Substitutions in a minibinder against UPF0201 protein DRO66_00175

The target was UPF0201 protein DRO66_00175 from a Candidatus Bathyarchaeota archaeon, and the sequence used may represent one domain of it. The site was a largely helical, arginine-rich surface with adjoining loops.

Target sequence: MRNIYVNDIQVVVEAEVNPTENLEKVKKAIINIFPTASIDVRLGGRKSLLVATTEGIHGLSEFYSSLRQERILAAARRVFRRGTQGNYITFYLNKQVAYAQHISFCNSFGESPLGPIQVKIRCDDPREVIDWLTKVISRNKKTR

Starting design, a 64-residue minibinder: SARETLREYYSNMSKKEQKKFRKYYKEAKKEKDKDKKEDLIEKIADLNQEGADEALGAALEILN

This is the structural model for those sequences.
């Protein structure tokens, strides 16, 4: 019997910080969606890399809520299923949209030369995690 | 109910899209491969952006 609470969920979120970008704004874009994440700044030659990590269902709780607020569960399920390989679910978010506290999926190149936010979820059973993230809960019943 | 949700979703789309809905629904009902069945369910949810999330959930409940 499958239970989301038995998944060993680890979330790694990465985003490049280009020379023309504000580091704190890119951090905010990540934290808007993953507020429990700890961010490590890795300095590079021309670009820095933000690596944010969080764990468990708690680490995904704000993302879970955002998917429902945006009413994009059907699209998200498709993205997650296509991004699943082995024990990982990989997908990409528009960096600017995340800064604005919204969700827009994009490809690995992003929708601009500034690149995307990459999210990688490691878990024991990706199908169970996807079902949980994209489950539609009946809001109410029309009695007439 | 999931049936009521799908009826509302169905009634709110064009006749052209309704024909596609009936095709995908019939195919999904017969399909035994879980991944292929879910692909067909996704096609159902793609027919109309309005109510897509609810339709996905309802179709998964009924067909899966």
């Amino acid at each position: 019997m499958r239970n989301i609470y038995v998944n060993d969920i680890q979330v790694v979120v990465e985003a490049e910080v280009n020379p023309t970008e504000n580091l704190e704004k890119v951090k905010k874009a990540i934290i808007n969606i993953f507020p429990t994440a700890s961010i490590d700044v890795r300095l590079g030659g021309r670009k820095s890399l933000l690596v944010a990590t969080t764990e468990g269902i708690h680490g995904l709780s704000e993302f879970y809520s955002s998917l429902r607020q945006e009413r994009i569960l059907a699209a998200a399920r498709r993205v997650f299923r296509r991004g699943t390989q082995g024990n990982y679910i990989t997908f990409y978010l528009n960096k600017q949209v995340a800064y604005a506290q919204h969700i827009s999926f994009c490809n690995s190149f992003g929708e601009s030369p500034l690149g995307p936010i990459q999210v990688k979820i490691r878990c024991d059973d990706p199908r169970e995690v996807i079902d949980w993230l994209t489950k539609v809960i009946s809001r109410n019943k029309k009695t007439r | 109910s999931a049936r009521e949700t799908l009826r509302e979703y169905y009634s709110n789309m064009s006749k052209k899209e309704q024909k596609k809905f009936r095709k995908y629904y019939k195919e999904a009902k017969k399909e035994k491969d879980k991944d292929k069945k879910e692909d067909l369910i996704e096609k159902i949810a793609d027919l109309n952006q309005e109510g897509a999330d609810e339709a996905l959930g309802a179709a998964l409940e009924i067909l899966n």

All structures and outcomes below were computed, and no affinity was measured. Each candidate was made from the best design so far and compared with it. Substitutions always refer to the binder.

1. The first candidate carried E4Y in helix 1. E4 had no assignable partner, because the starting design could not be placed reliably on the target. Predicted binding was essentially unchanged, and the starting design was retained. Y4 only grazed target K141, apparently too little to anchor the binder.

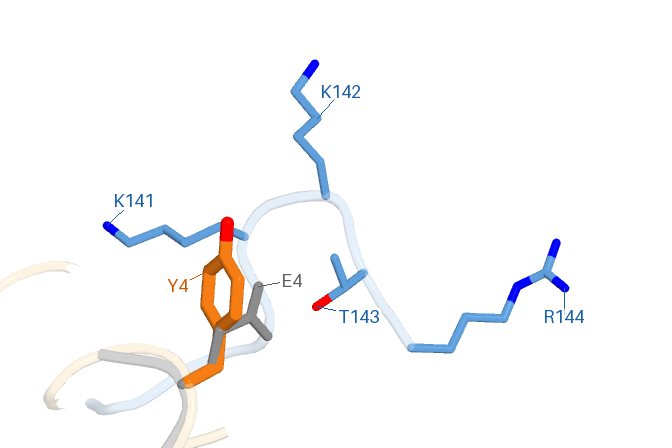
Close-up of E4Y with target K141, K142, T143 and R144, showing the old side chain in gray, the new one in orange and target residues in blue. Only one of the repeated predictions is pictured each time, with dashes for its possible hydrogen bonds; a bond that most other predictions lack is treated as absent in the text.

2. K43D reversed a charge in helix 3, where the lysine likewise had no established contacts. The modelled interaction got stronger, and the substitution was carried forward. D43 formed a salt bridge with target R78. Replacing a positive side chain with a carboxylate probably turned repulsion from this basic surface into attraction.

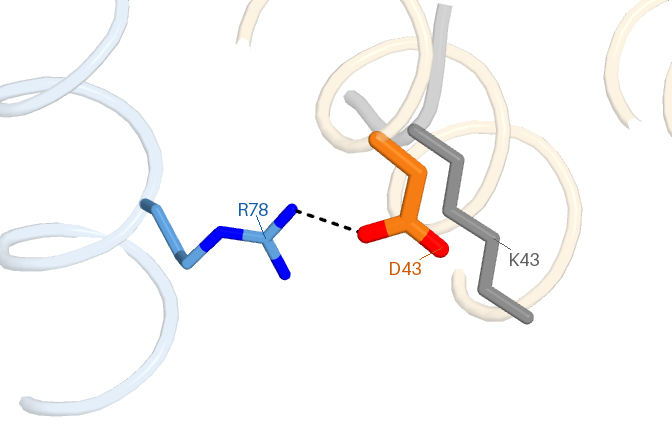
Close-up of K43D with target R78.

3. K34R altered a helix 3 lysine that lay against target R127 despite their like charges. It was predicted to stabilize the complex and was kept. R34 showed the same packing and the same proximity of positive charges, so the contacts did not explain the gain.

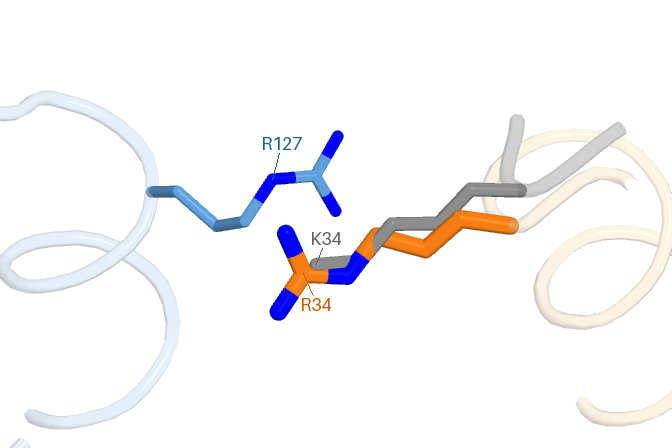
Close-up of K34R with target R127.

4. This candidate combined E38D and D46E in helix 3 with the loop substitutions G51K and N64Y. E38 had formed salt bridges with target R77, R81 and R127, and D46 with R78, while G51 and N64 had no stable partners. The set was predicted to boost binding and was adopted. Both acids kept their bridges, D38 also packed against R81, and binder D39 gained a backbone hydrogen bond to R78. K51 made no lasting contact, and Y64 brushed R127. The acids may have fitted the arginines better, but no single substitution could be credited.

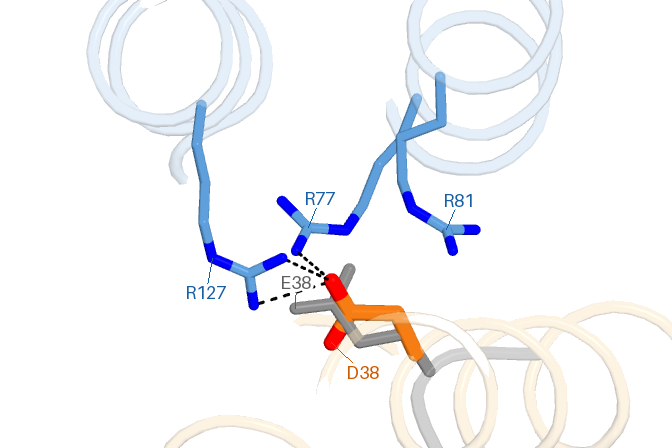
Close-up of E38D with target R77, R81 and R127.

5. E42I and E46S in helix 3 were joined by D53Q in helix 4. E42 had packed against and paired with target R77, R78 and R81, and E46 had paired with R78. D53 had rested on R71 and L73 and hydrogen-bonded to the backbone of I72, L73 and A74. The modelled interaction became much weaker, and the candidate was dropped. I42 packed against A74, R77 and R78, S46 merely skimmed A74, and Q53 kept its packing but bonded to the backbone of R71 and I72. The D38 bridge to R127 and the D39 backbone bond to R78 also disappeared. Packing seemed a poor replacement for the lost charge pairs.

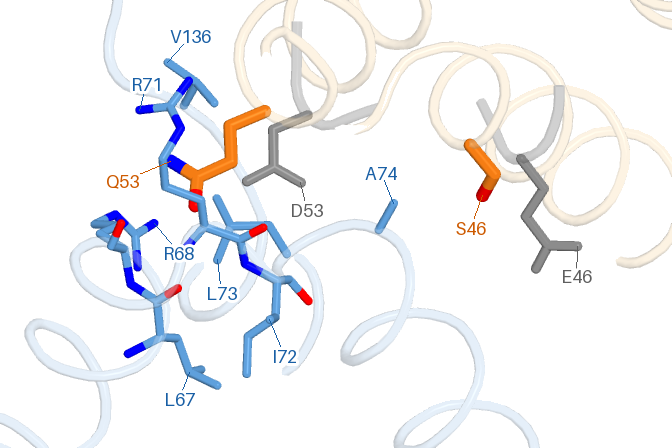
Close-up of D53Q and E46S with target L67, R68, R71, I72, L73, A74 and V136.

6. D53L and E54Q changed helix 4, and Y64Q changed the last residue. D53 had held the target backbone from I72 to A74, E54 had bridged to R71, and Y64 had lightly touched R127. A large loss of binding was predicted, so none was kept. No reliable binding arrangement emerged. Leucine cannot accept side-chain hydrogen bonds and glutamine cannot form a salt bridge, and either loss could have contributed.

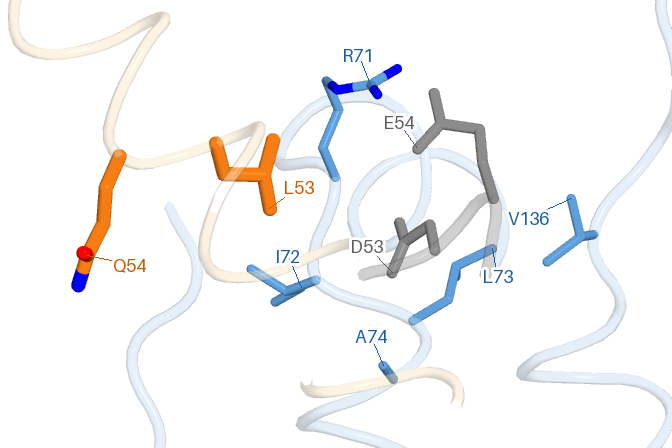
Close-up of D53L and E54Q, laid onto the earlier design's pose, with target R71, I72, L73, A74 and V136.

7. Next came E42A and A45F in helix 3, with D53N and L56E in helix 4. E42 had engaged target R77, R78 and R81, A45 had grazed A74, D53 had bonded to the target backbone, and L56 had packed against L73, A74 and R77. Together they were predicted to destabilize the complex severely and were discarded. The binder's position became uncertain. Possible causes included the removal of two acids, crowding by phenylalanine and a new charge beside nonpolar target residues.

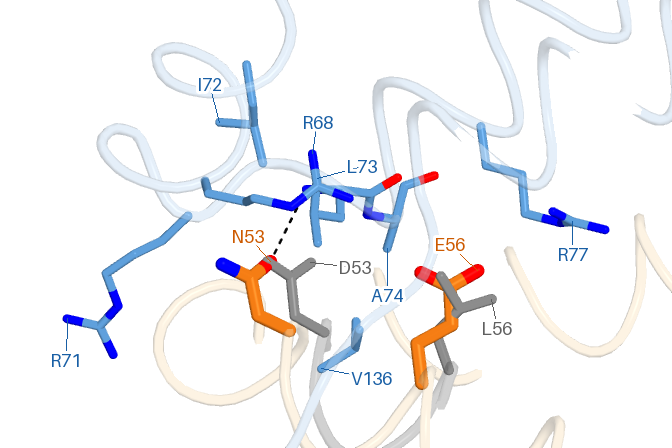
Close-up of D53N and L56E with target R68, R71, I72, L73, A74, R77 and V136.

8. D39L and E42R in helix 3 were tested with Y64L. D39 had made a backbone hydrogen bond to target R78 and a salt bridge to R81, E42 had paired with R77, R78 and R81, and Y64 had only brushed R127. Predicted binding diminished sharply, leaving the best design so far in place. The model found no dependable placement. Removing one acid and making another positive probably set helix 3 against the arginines it had attracted.

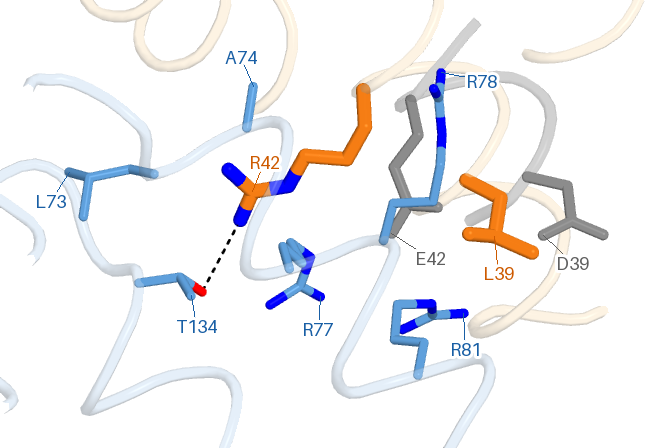
Close-up of E42R and D39L with target L73, A74, R77, R78, R81 and T134.

9. This candidate carried R34K, E42D and E46D in helix 3 and D53N in helix 4. R34 had lain against target R127, E42 among R77, R78 and R81, E46 against R78, and D53 along the backbone from I72 to A74. The modelled interaction was far weaker, and the set was rejected. Although each exchange was chemically modest, the complex could no longer be modelled with confidence. Shorter acids and a neutral residue at 53 may have mattered, and R34K also undid an earlier gain.

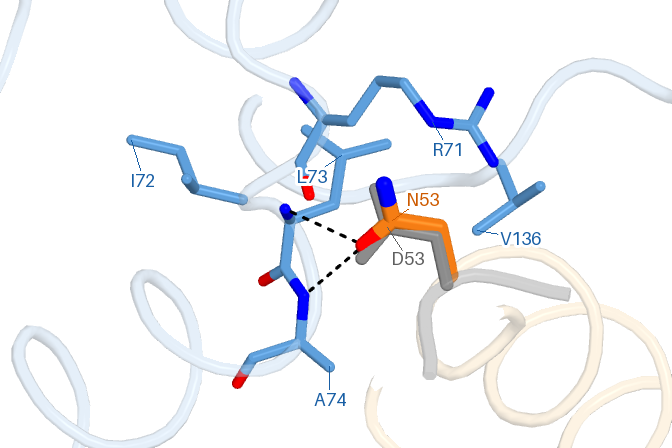
Close-up of D53N with target R71, I72, L73, A74 and V136.

10. A52G, L60Y and I62D all fell in helix 4. A52 had skimmed target A74, L60 had packed against R77, and I62 had no consistent partner. The combination was predicted to stabilize the complex and became the best design so far. Y60 hydrogen-bonded to R77 and packed against both R77 and V136, whereas G52 and D62 made no steady contact. The binder also shifted: D39 gained bridges to R78 and R82, and E46 came to rest on A75, while D38 lost its bridges to R77 and R127 and D53 its bond to I72. Tyrosine's ring and hydroxyl plausibly suited this mixed polar and nonpolar spot, though its effect was not isolated.

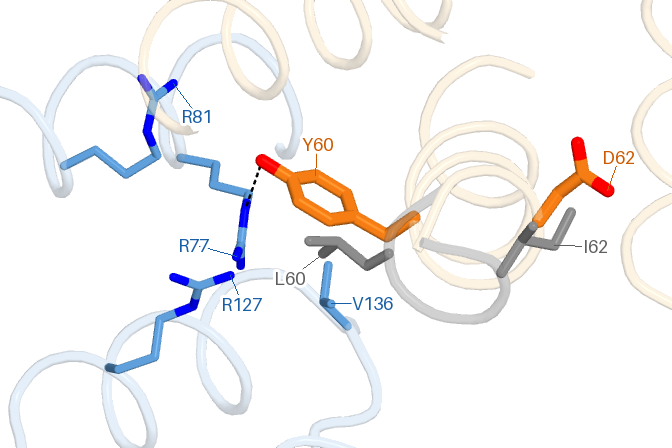
Close-up of L60Y and I62D with target R77, R81, R127 and V136.

11. E46D shortened the helix 3 glutamate that packed against target A75 and paired with R78. The modelled interaction got weaker, so E46 stayed. D46 kept the salt bridge but no longer packed against A75. Binder Q49 also lost its hydrogen bond to the E70 backbone, although D38 regained a bridge to R127. With the charge unchanged, glutamate's extra reach appeared to matter.

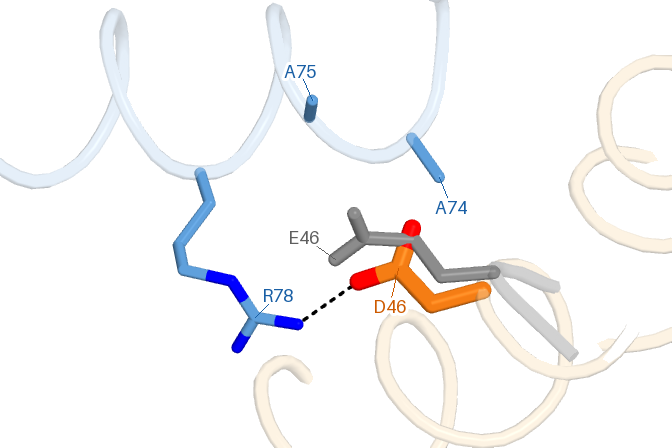
Close-up of E46D with target A74, A75 and R78.

12. E46W placed a large aromatic side chain at the same position, beside target A75 and R78. It was predicted to diminish binding greatly and was not retained. The binder had no well-defined placement. Tryptophan removed the charge that even aspartate had preserved, and its bulk may also have been hard to accommodate.

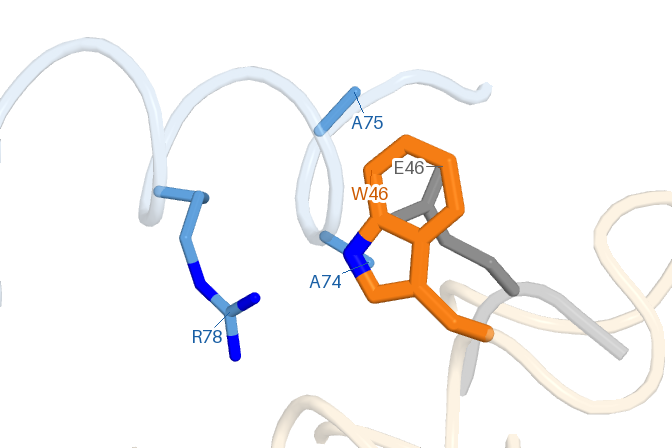
Close-up of E46W with target A74, A75 and R78.

13. D35S in helix 3 accompanied the loop substitutions Q49R and Y64I. D35 had made a salt bridge and a backbone hydrogen bond with target R81. Q49 had bonded to the E70 backbone and packed against R71, and Y64 by then had no stable contact. The candidate was predicted to destabilize the complex and was set aside. S35 only grazed R81, R49 kept the E70 bond without the R71 packing, and I64 brushed R139. Binder E42 stopped packing against R81, and binder R34 approached the like-charged R77. A looser hold on R81 and added positive charge were both plausible causes.

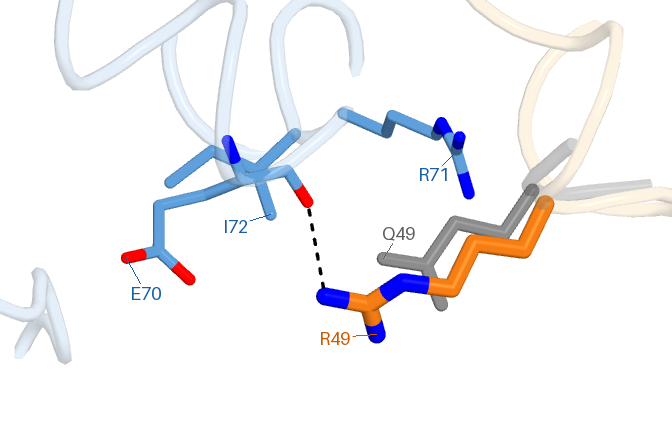
Close-up of Q49R with target E70, R71 and I72.

14. D35E, D38A and E46D in helix 3 were combined with G57E in helix 4. D35 and D38 had both paired with target R81, E46 had contacted A75 and R78, and G57 had lightly touched K135. Binding was predicted to fall steeply, and the substitutions were abandoned. No trustworthy arrangement was obtained. E46D alone had cost less, so the others probably added to the damage, perhaps by removing the D38 charge or crowding position 57.

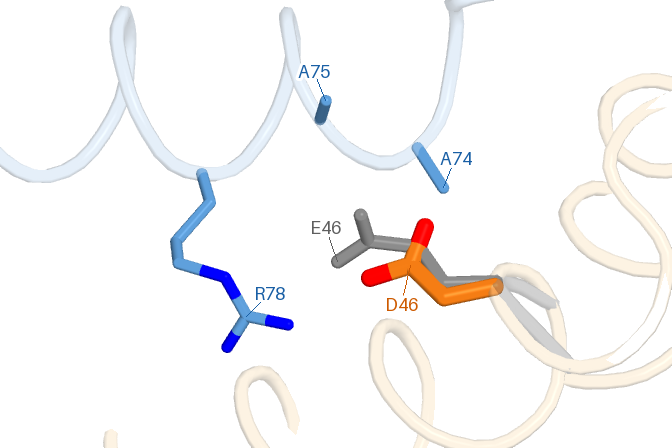
Close-up of E46D, laid onto the earlier design's pose, with target A74, A75 and R78.

15. D38W, D39E, E42D and E46F reworked the acidic face of helix 3. D38 had paired with target R81, D39 with R78, R81 and R82, E42 with R77, R78 and R81, and E46 with R78. The modelled interaction weakened drastically, and the best design so far was unchanged. The binder could not be positioned with confidence. Two acids had become bulky aromatics and two had changed length, which likely disrupted the charge pairing, much as E46W may have done alone.

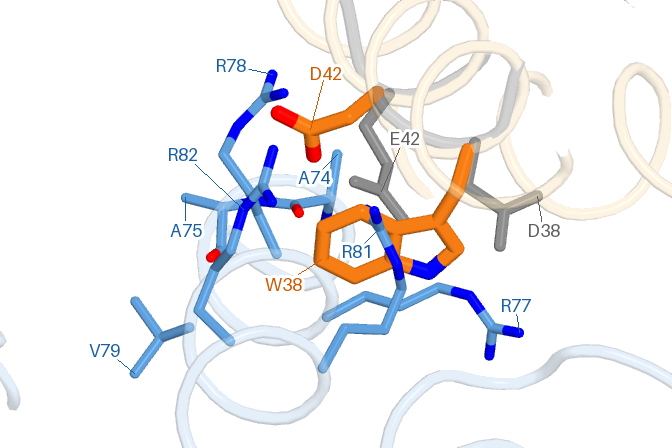
Close-up of E42D and D38W, laid onto the earlier design's pose, with target A74, A75, R77, R78, V79, R81 and R82.

16. E46D in helix 3 was tested with Q49S and K51L in the following loop. E46 had contacted target A75 and R78, Q49 had engaged E70 and R71, and K51 had no steady partner. Predicted binding diminished, and the candidate was not kept. D46 retained only the R78 bridge, S49 lost the E70 bond and barely reached R71, and L51 remained unengaged. Shorter side chains probably reached the target less well, although E46D by itself might have accounted for the decline.

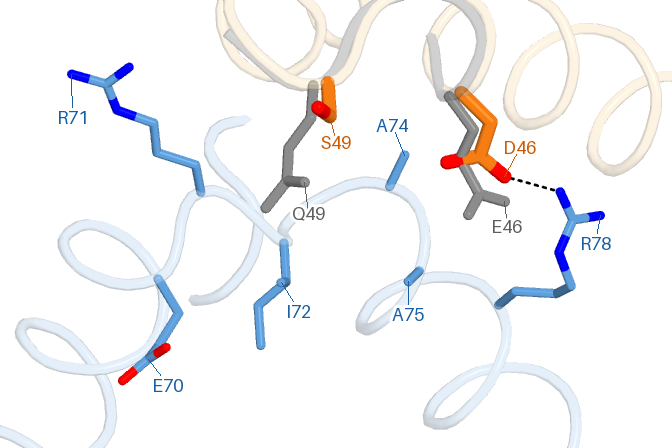
Close-up of E46D and Q49S with target E70, R71, I72, A74, A75 and R78.

17. D38E lengthened the helix 3 aspartate that packed against and paired with target R81. The modelled interaction was about as strong as before, and D38 was retained. E38 kept both interactions and added salt bridges to R77 and R127. These brought no evident benefit, suggesting that either acid sufficed here.

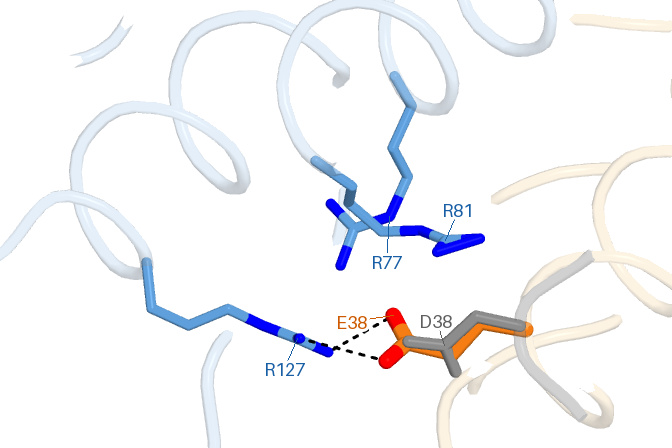
Close-up of D38E with target R77, R81 and R127.

The best design overall was candidate 10, which carried K34R, E38D, K43D, D46E, G51K, A52G, L60Y, I62D and N64Y. Its interface was modelled with confidence, and its predicted binding was far stronger than that of the starting design.

Final design: SARETLREYYSNMSKKEQKKFRKYYKEAKKEKDRDKKDDLIEDIAELNQEKGDEALGAAYEDLY

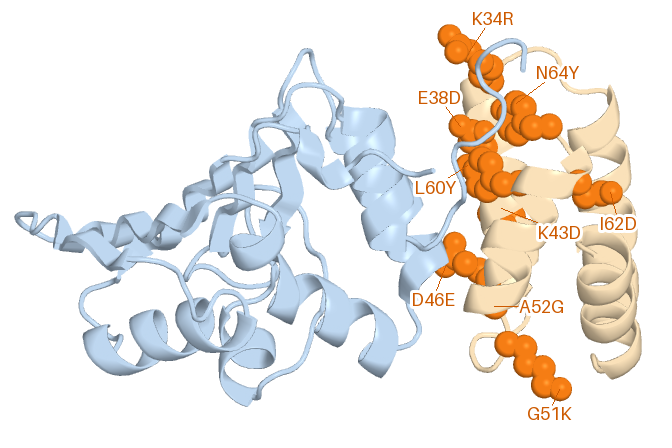
The whole final complex, with the target in pale blue, the binder in pale orange and side chains that differ from the start as orange spheres.

The predictions favored an acidic helix 3, with binder D35, D38, D39, E42, D43 and E46 facing target R77, R78, R81 and R82. Single substitutions supported aspartate over lysine at 43, glutamate over aspartate or tryptophan at 46, either acid at 38 and, for unclear reasons, arginine over lysine at 34.

Beyond that helix, the favored design used Q49 and D53 to hydrogen-bond to the target backbone at E70 and L73, and the backbone of E50 to bond to R71. Nonpolar L56 covered target L73, A74, R77 and V136, while Y60 combined aromatic packing with a hydrogen bond to R77. Support for these positions was less direct, since it came from modelled contacts and grouped substitutions. Every candidate that replaced E42 or D53 fared far worse, though always alongside other changes. Overall, the predictions argued against neutral, positive or bulky aromatic replacements for the interface acids, and against shortening the glutamates that reached target R78.